Reading the interface of a minibinder against a DOPA 4,5-dioxygenase family protein

Target, from Acidocella sp.: MDCSDITSYHAHIYFRDEAERGRARDLREQIAARFCVQMGRWHDKPVGPHAAGMYQVAFEVALFARFVPWLMLNRQDLVVFLHPNTLMPRRDHETHAVWMGDRLPLCNLEQLDEKIEPNQREVVVPNVGPGVKWP

Starting binder, 77 residues: MTKLEQAYEYAKKLDPEYVNFPFKVEVYLKRAGLSDDEIADVIFAAVDGDKEELKKLLSEDDFAVVMRAYRFFFLGY

Computed backbone of the complex, before any changes:
């Protein structure tokens, strides 16, 4: 596979206790102030494949070189699950993914398609960040 | 108020963060050529979780795109 097969990225920021929850909230505010990203909902309880509370950040390929290094330096020891979005969503969550800090179990990955069509690819729609107009 | 504005106000009253989902839906469906009124109908159905109404309102391809946005926002995929 080639890097041009990546159309976007997701980062998931986890929190496992009250101290991490506080840092995760602070980090979410910092991300929203600095980067034009699509911020997902805050999940206090495990949803989907995730074993802990988390929120996700969808972002464009062009943002990778600014956002990911910033996240490495500023994640405040929170666990981060980072994956590309390709036409292979199940593998994107497994063999294509990167973990920062720790590795958490994932479940229910069989609910992801092994392959999708190009017209089913995610389009990142920023809802936070500098200059983002939100209704 | 327009129908589309009403759909956003409905979503906002349920949860202020909820509007992120209908915003993503609007972007996708505008690209697919749907009118603001058609998009509003989809947002109301999607917010209510009415998959059968979504199937009536949308082509198979557009339904898949809306459901992908749903999985991102509500299920963490």
């Amino acid at each position: 596979m080639d890097c041009s097969d990546i159309t976007s990225y997701h980062a998931h920021i986890y929190f496992r206790d009250e101290a991490e929850r506080g840092r995760a909230r602070d980090l979410r505010e910092q991300i929203a102030a600095r980067f034009c990203v699509q911020m997902g909902r805050w999940h206090d309880k495990p949803v989907g494949p995730h074993a802990a509370g988390m929120y996700q950040v969808a972002f464009e390929v062009a943002l990778f070189a600014r956002f990911v290094p910033w996240l490495m330096l500023n994640r405040q020891d929170l666990v981060v699950f980072l994956h590309p979005n390709t036409l292979m969503p199940r593998r994107d969550h497994e063999t294509h993914a990167v973990w920062m800090g720790d590795r958490l179990p994932l479940c229910n990955l069989e609910q992801l398609d092994e392959k999708i069509e190009p017209n089913q690819r995610e389009v990142v729609v920023p809802n936070v960040g500098p200059g983002v107009k939100w209704p | 108020m327009t129908k589309l504005e009403q759909a956003y106000e409905y979503a906002k009253k349920l949860d202020p963060e909820y509007v992120n989902f209908p915003f993503k839906v609007e972007v996708y469906l505008k690209r697919a050529g749907l009118s603001d009124d058609e998009i509003a109908d989809v947002i109301f159905a999607a917010v209510d979780g009415d998959k059968e109404e979504l199937k009536k309102l949308l082509s198979e391809d557009d339904f898949a795109v809306v459901m992908r946005a749903y999985r991102f926002f509500f299920l963490g995929y």

The site includes a strand surface around target His10, Gln38, Gln56 and Ala58, loops carrying Arg41 and His50, and a stretch from Asn119 to Pro135. The binder meets it mainly with helix 2, helix 5 and its tail. All structures and outcomes here are computed predictions, untested by experiment.

1. Q: Binder Asn20 hydrogen-bonds to target Asn127 and touches Trp134, while its helix 2 neighbour Phe23 lies against target Val125, Trp134 and Pro135. Does the N20Q, F23Y variant enhance predicted binding? A: Yes, it does, and it becomes the parent sequence. Gln20 keeps only Trp134, while Tyr23 trades Val125 for Asn127 and hydrogen-bonds to the target's Lys133 backbone. The added hydroxyl may help, but neither edit is tested alone.

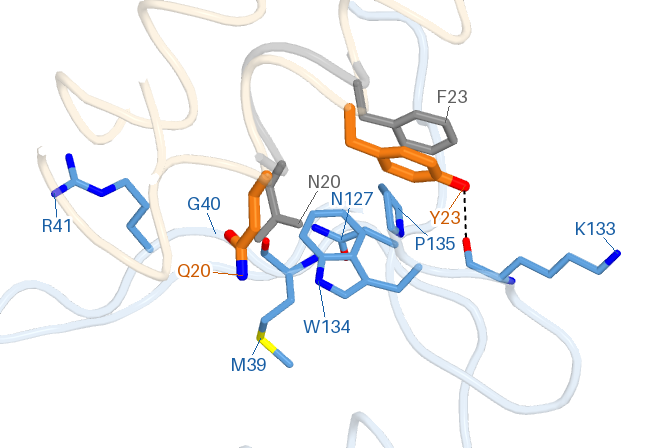
N20Q and F23Y near target Asn127, Lys133, Trp134 and Pro135, with old side chains gray, new ones orange and target residues blue. The close-ups each come from a single predicted structure, whose polar contacts are dashed; the description keeps to bonds found in a majority of the models.

2. Q: Binder Glu17, in a loop, forms salt bridges with target Arg25 and Arg28 and hydrogen-bonds to the Trp42 backbone. Should E17Q go into affinity maturation? A: No; it is predicted to undermine binding. Gln17 only grazes target Arg41, probably because a neutral amide cannot replace the charge that paired with the arginines.

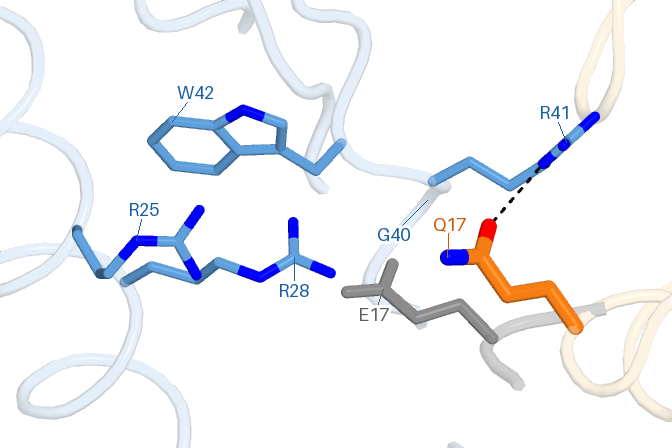
E17Q near target Arg25, Arg28, Arg41 and Trp42.

3. Q: In the binder's tail, the Gly76 backbone hydrogen-bonds to target His50. If I introduce G76L, does modelled binding go down? A: Yes, it drops sharply. The binder can no longer be placed reliably. Leucine may need more room than exists here, or resist a backbone shape that glycine allows.

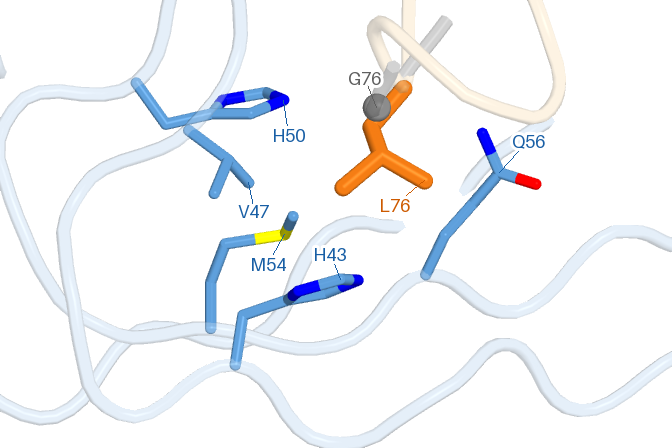
G76L near target His43, His50 and Gln56.

4. Q: Binder Phe73, on helix 5, rests against target Gln38, Gly40 and Arg41. Could you check whether F73W gives the target a stronger predicted partner? A: No, a weaker one is expected. Trp73 keeps Gly40 and Arg41 but loses Gln38, suggesting that the larger ring fits less well.

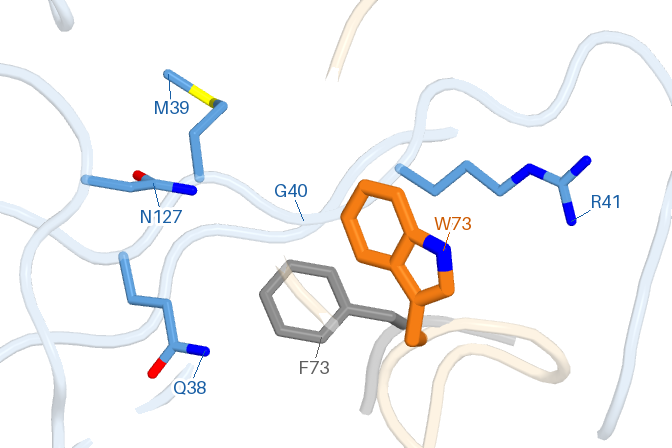
F73W near target Gln38, Gly40 and Arg41.

5. Q: On binder helix 5, Arg71 brushes target Leu112, and Leu75 skims target Val47, Gly48 and Pro49. Is the R71F, L75N variant predicted to bind more tightly than the parent sequence? A: No; computed binding is far weaker, with no dependable pose. Such light contacts do not explain the loss, and either edit could be responsible.

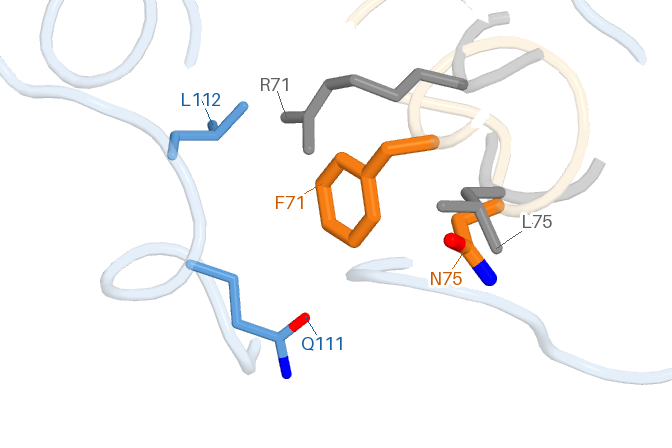
R71F and L75N with target Gln111 and Leu112.

6. Q: Binder Lys24, on helix 2, touches target Gln38 and Val125 and hydrogen-bonds to Gln38 and the Val123 backbone. Does K24F enhance modelled binding? A: Yes, greatly, and this variant becomes the parent sequence. Phe24 nestles against target Gln38, Val123 and Val125, whose two valines probably suit a nonpolar ring better than a charge. Binder Tyr28 also gains contact with Val123, and binder Gln20 bonds to the target's Met39 backbone.

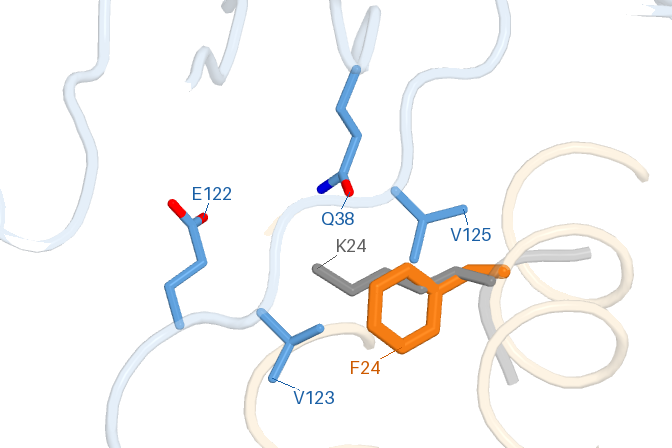
K24F near target Gln38, Val123 and Val125.

7. Q: Binder Gly76 still bonds through its backbone to target His50. Should G76S go into the next round? A: No; it is predicted to undermine binding severely. Ser76 keeps that bond and adds one to target His43, but binder Arg68 loses its salt bridge to target Glu122. With leucine also disfavoured, glycine's size or flexibility seems important.

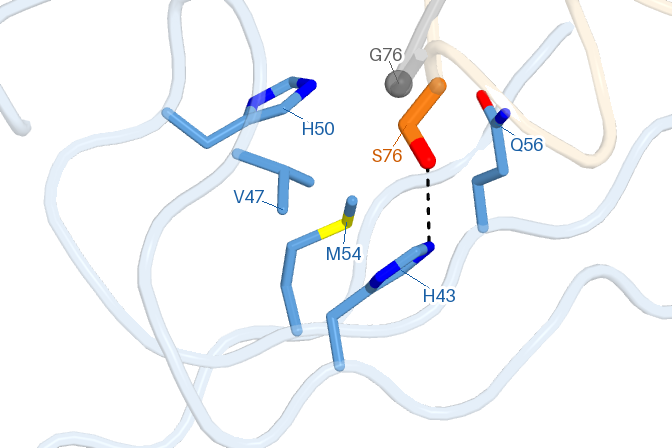
G76S near target His43 and His50.

8. Q: Binder Asp15, in a loop, forms a salt bridge with target Arg41. So if I introduce D15R, does predicted binding fall? A: No, it holds about steady, and the parent sequence stays. Arg15 finds no lasting contact, so the original bridge probably contributes little.

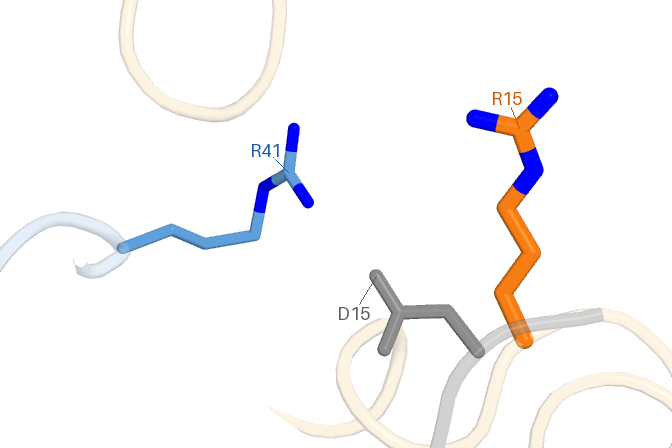
D15R with target Arg41.

9. Q: With Phe24 now in the binder, Phe73 still touches target Gln38, Gly40 and Arg41. Does F73W make a stronger modelled partner in this setting? A: No, again a weaker one. Trp73 gains a backbone hydrogen bond to target His43 but loses Gln38 as before, pointing to a poorer fit in both settings.

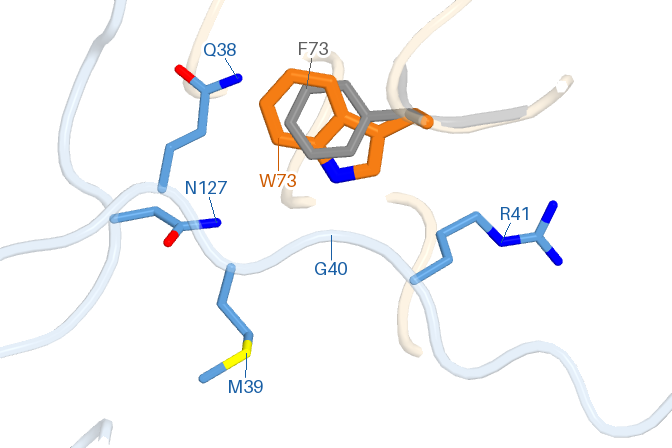
F73W beside target Gln38, Gly40 and Arg41.

10. Q: Binder Phe72, on helix 5, contacts target His10, Gln38, Gly40, Gln56, Val57 and Ala58, and its backbone bonds to Gln56. Neighbouring Phe73 reaches target Arg41. Is the F72K, F73I variant expected to bind more tightly? A: No; predicted binding is much weaker. Lys72 touches His10 and pairs with target Glu122, while Ile73 hardly reaches the target. A salt bridge apparently cannot repay the loss of both rings.

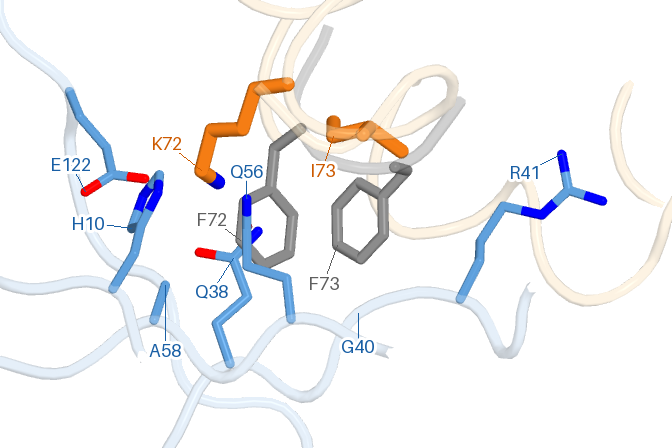
F72K and F73I near target His10, Arg41, Gln56 and Glu122.

11. Q: Binder Val27, on helix 2, sits against target Val125, while binder Leu75 skims target Val47 and Gly48. Do V27F and L75V together enhance computed binding? A: No, they reduce it greatly, leaving the pose uncertain. Phenylalanine might crowd Val125, or valine might unsettle helix 5; this variant cannot separate the two.

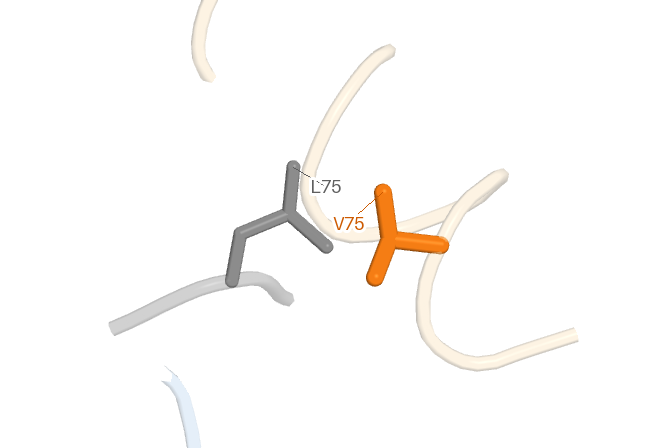
L75V, with the variant laid onto the earlier design's pose and no target residue near enough to draw.

12. Q: Binder Arg31, on helix 2, grazes target Val125, as binder Leu75 does target Val47 and Gly48. Should R31E with L75R go into affinity maturation? A: No; the pair is expected to weaken binding substantially. Glu31 has no stable contact, and the Arg75 backbone bonds to target His43. The harm may be indirect, since binder Phe24, Arg68 and Phe73 all lose contacts.

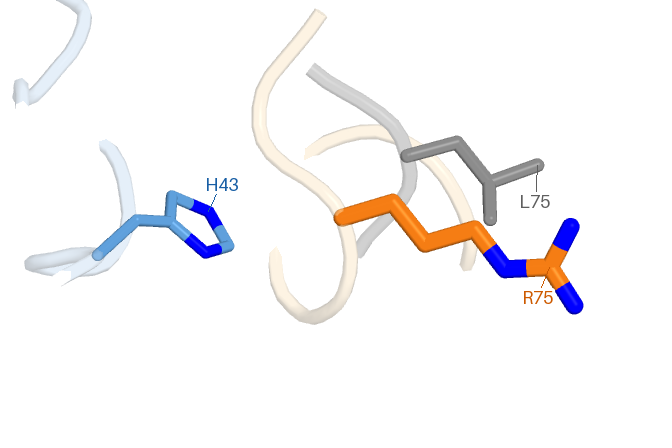
L75R with target His43.

13. Q: Binder Phe72 lies on the target's strands around His10 and Gln56. If I introduce F72L, does modelled binding go down? A: Yes, steeply. Leu72 touches only target Glu122. Being nonpolar is evidently not enough: this surface seems to need the reach and flat face of the phenyl ring.

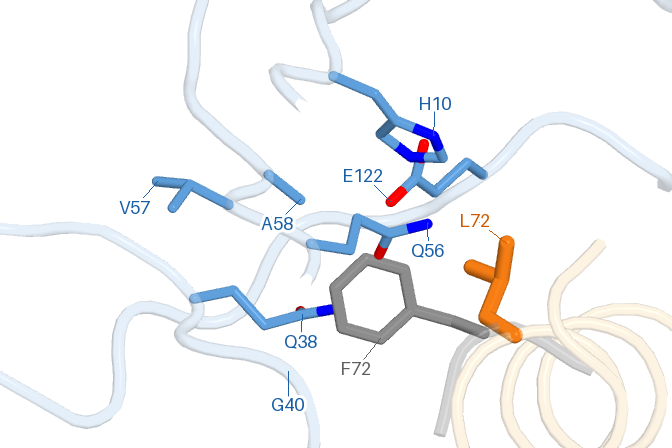
F72L near target His10, Gln56, Ala58 and Glu122.

14. Q: Binder Gln20 now hydrogen-bonds to the backbone of target Met39, Gly40 and Arg41, and binder Phe72 covers the strands. Could you check whether Q20M with F72N makes a stronger predicted partner? A: No, a far weaker one. Met20 rests on target Trp134, and Asn72 bonds to target Glu122. Losing the ring could suffice, though methionine also lacks glutamine's bonding amide.

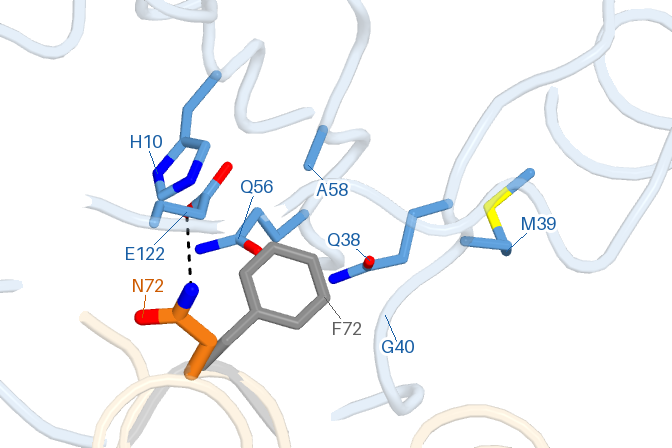
F72N near target His10, Gln56 and Glu122.

15. Q: Binder Phe24 spans target Gln38, Val123 and Val125. Is the F24L variant predicted to bind more tightly? A: No; modelled binding is far weaker. Leu24 retains only Val125. Since phenylalanine outdoes both lysine and leucine, a broad nonpolar surface is probably what counts.

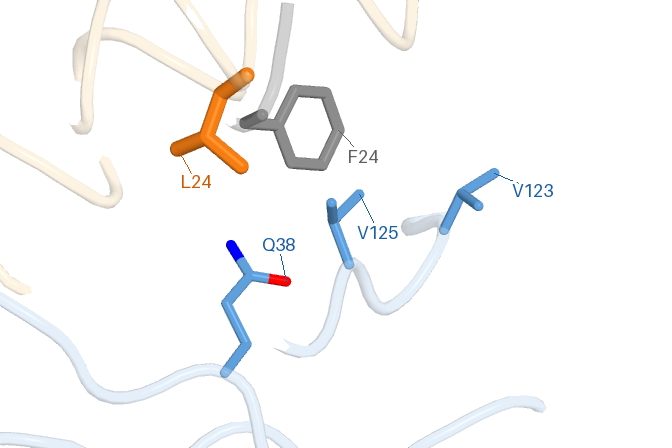
F24L near target Gln38, Val123 and Val125.

16. Q: The binder's last residue, Tyr77, touches target Gly48, Pro49 and Leu112, and its backbone bonds to target His10. Does Y77T enhance predicted binding? A: No, it is essentially unaltered, and the parent sequence stays. Thr77 keeps only Leu112, suggesting that the other contacts are dispensable.

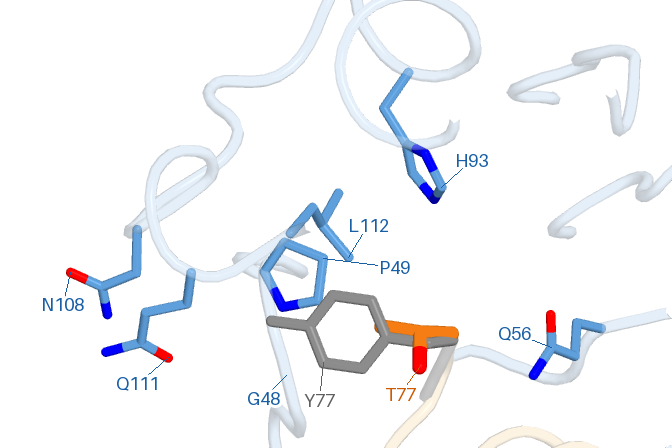
Y77T near target Gly48, Pro49 and Leu112.

17. Q: Binder Phe73 lies along target Gln38, Gly40 and Arg41. Should F73V go forward? A: No; it is predicted to undermine binding badly, and no reliable pose emerges. Valine is probably too short and tryptophan too bulky.

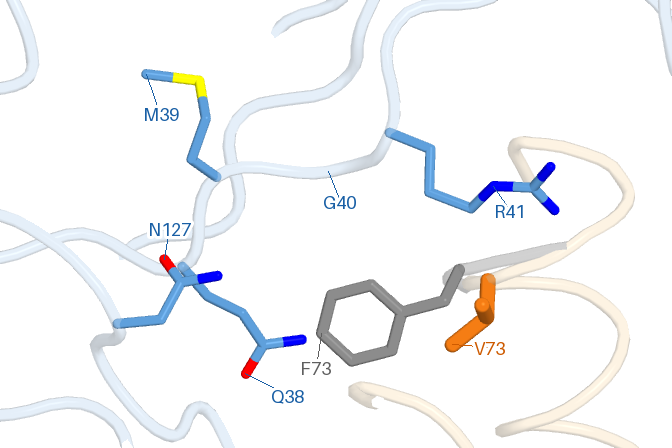
F73V near target Gln38, Gly40 and Arg41.

18. Q: On binder helix 5, Val65 touches target Val123 and Phe72 meets the strands. If I introduce V65L and F72W, does computed binding fall? A: Yes, it drops heavily, and the binder's placement becomes uncertain. Both edits add bulk, so crowding at either position is plausible.

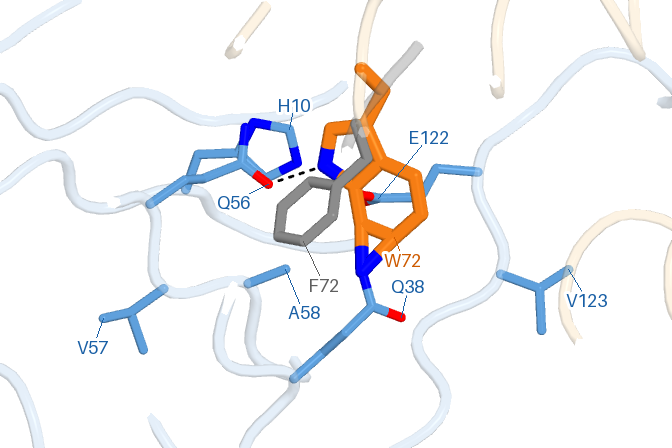
F72W near target His10, Gln56 and Val123.

19. Q: Binder Tyr23 touches target Asn127 and Pro135, while binder Phe72 sits by target His10 and Gln56. Would Y23F with F72L give the target a stronger predicted partner? A: No, a much weaker one, without a trustworthy pose. F72L is very costly alone, so this says little about the tyrosine hydroxyl.

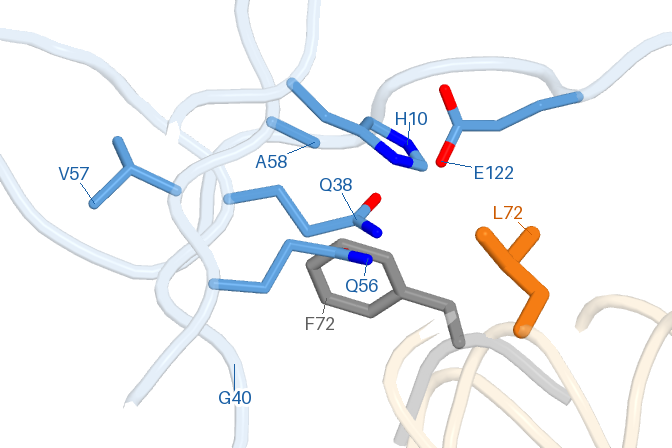
F72L beside target His10, Gln38 and Gln56.

The best design carries N20Q, F23Y and K24F, and is predicted to bind far better than the start: MTKLEQAYEYAKKLDPEYVQFPYFVEVYLKRAGLSDDEIADVIFAAVDGDKEELKKLLSEDDFAVVMRAYRFFFLGY

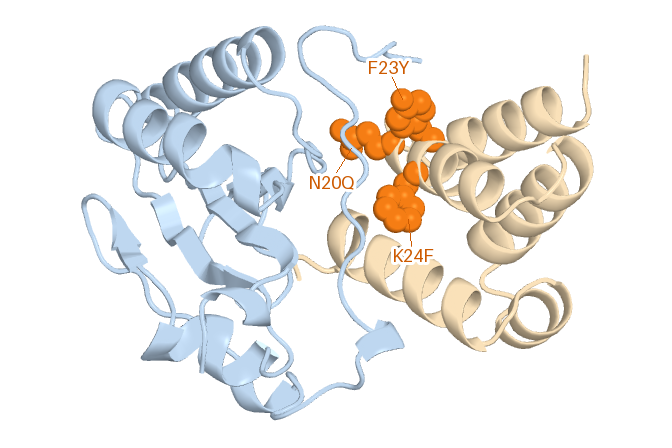
The final complex, with the target pale blue, the binder pale orange and side chains that differ from the start as orange spheres.

The predictions favor a binder built around three phenylalanines: Phe24 on target Gln38, Val123 and Val125, Phe72 on the target's strands, and Phe73 along target Gln38, Gly40 and Arg41. They also favor an acidic binder residue 17 facing target Arg25 and Arg28, and glycine at binder position 76. The binder's Gln20 and Tyr23 are supported only as a pair, while its positions 15 and 77 tolerate the one edit tried at each.

They argue against shrinking those rings to aliphatic side chains, enlarging Phe73, neutralizing Glu17 or giving Gly76 a side chain. Binder Leu75 also deserves caution: every variant changing it fares far worse, though always alongside another edit.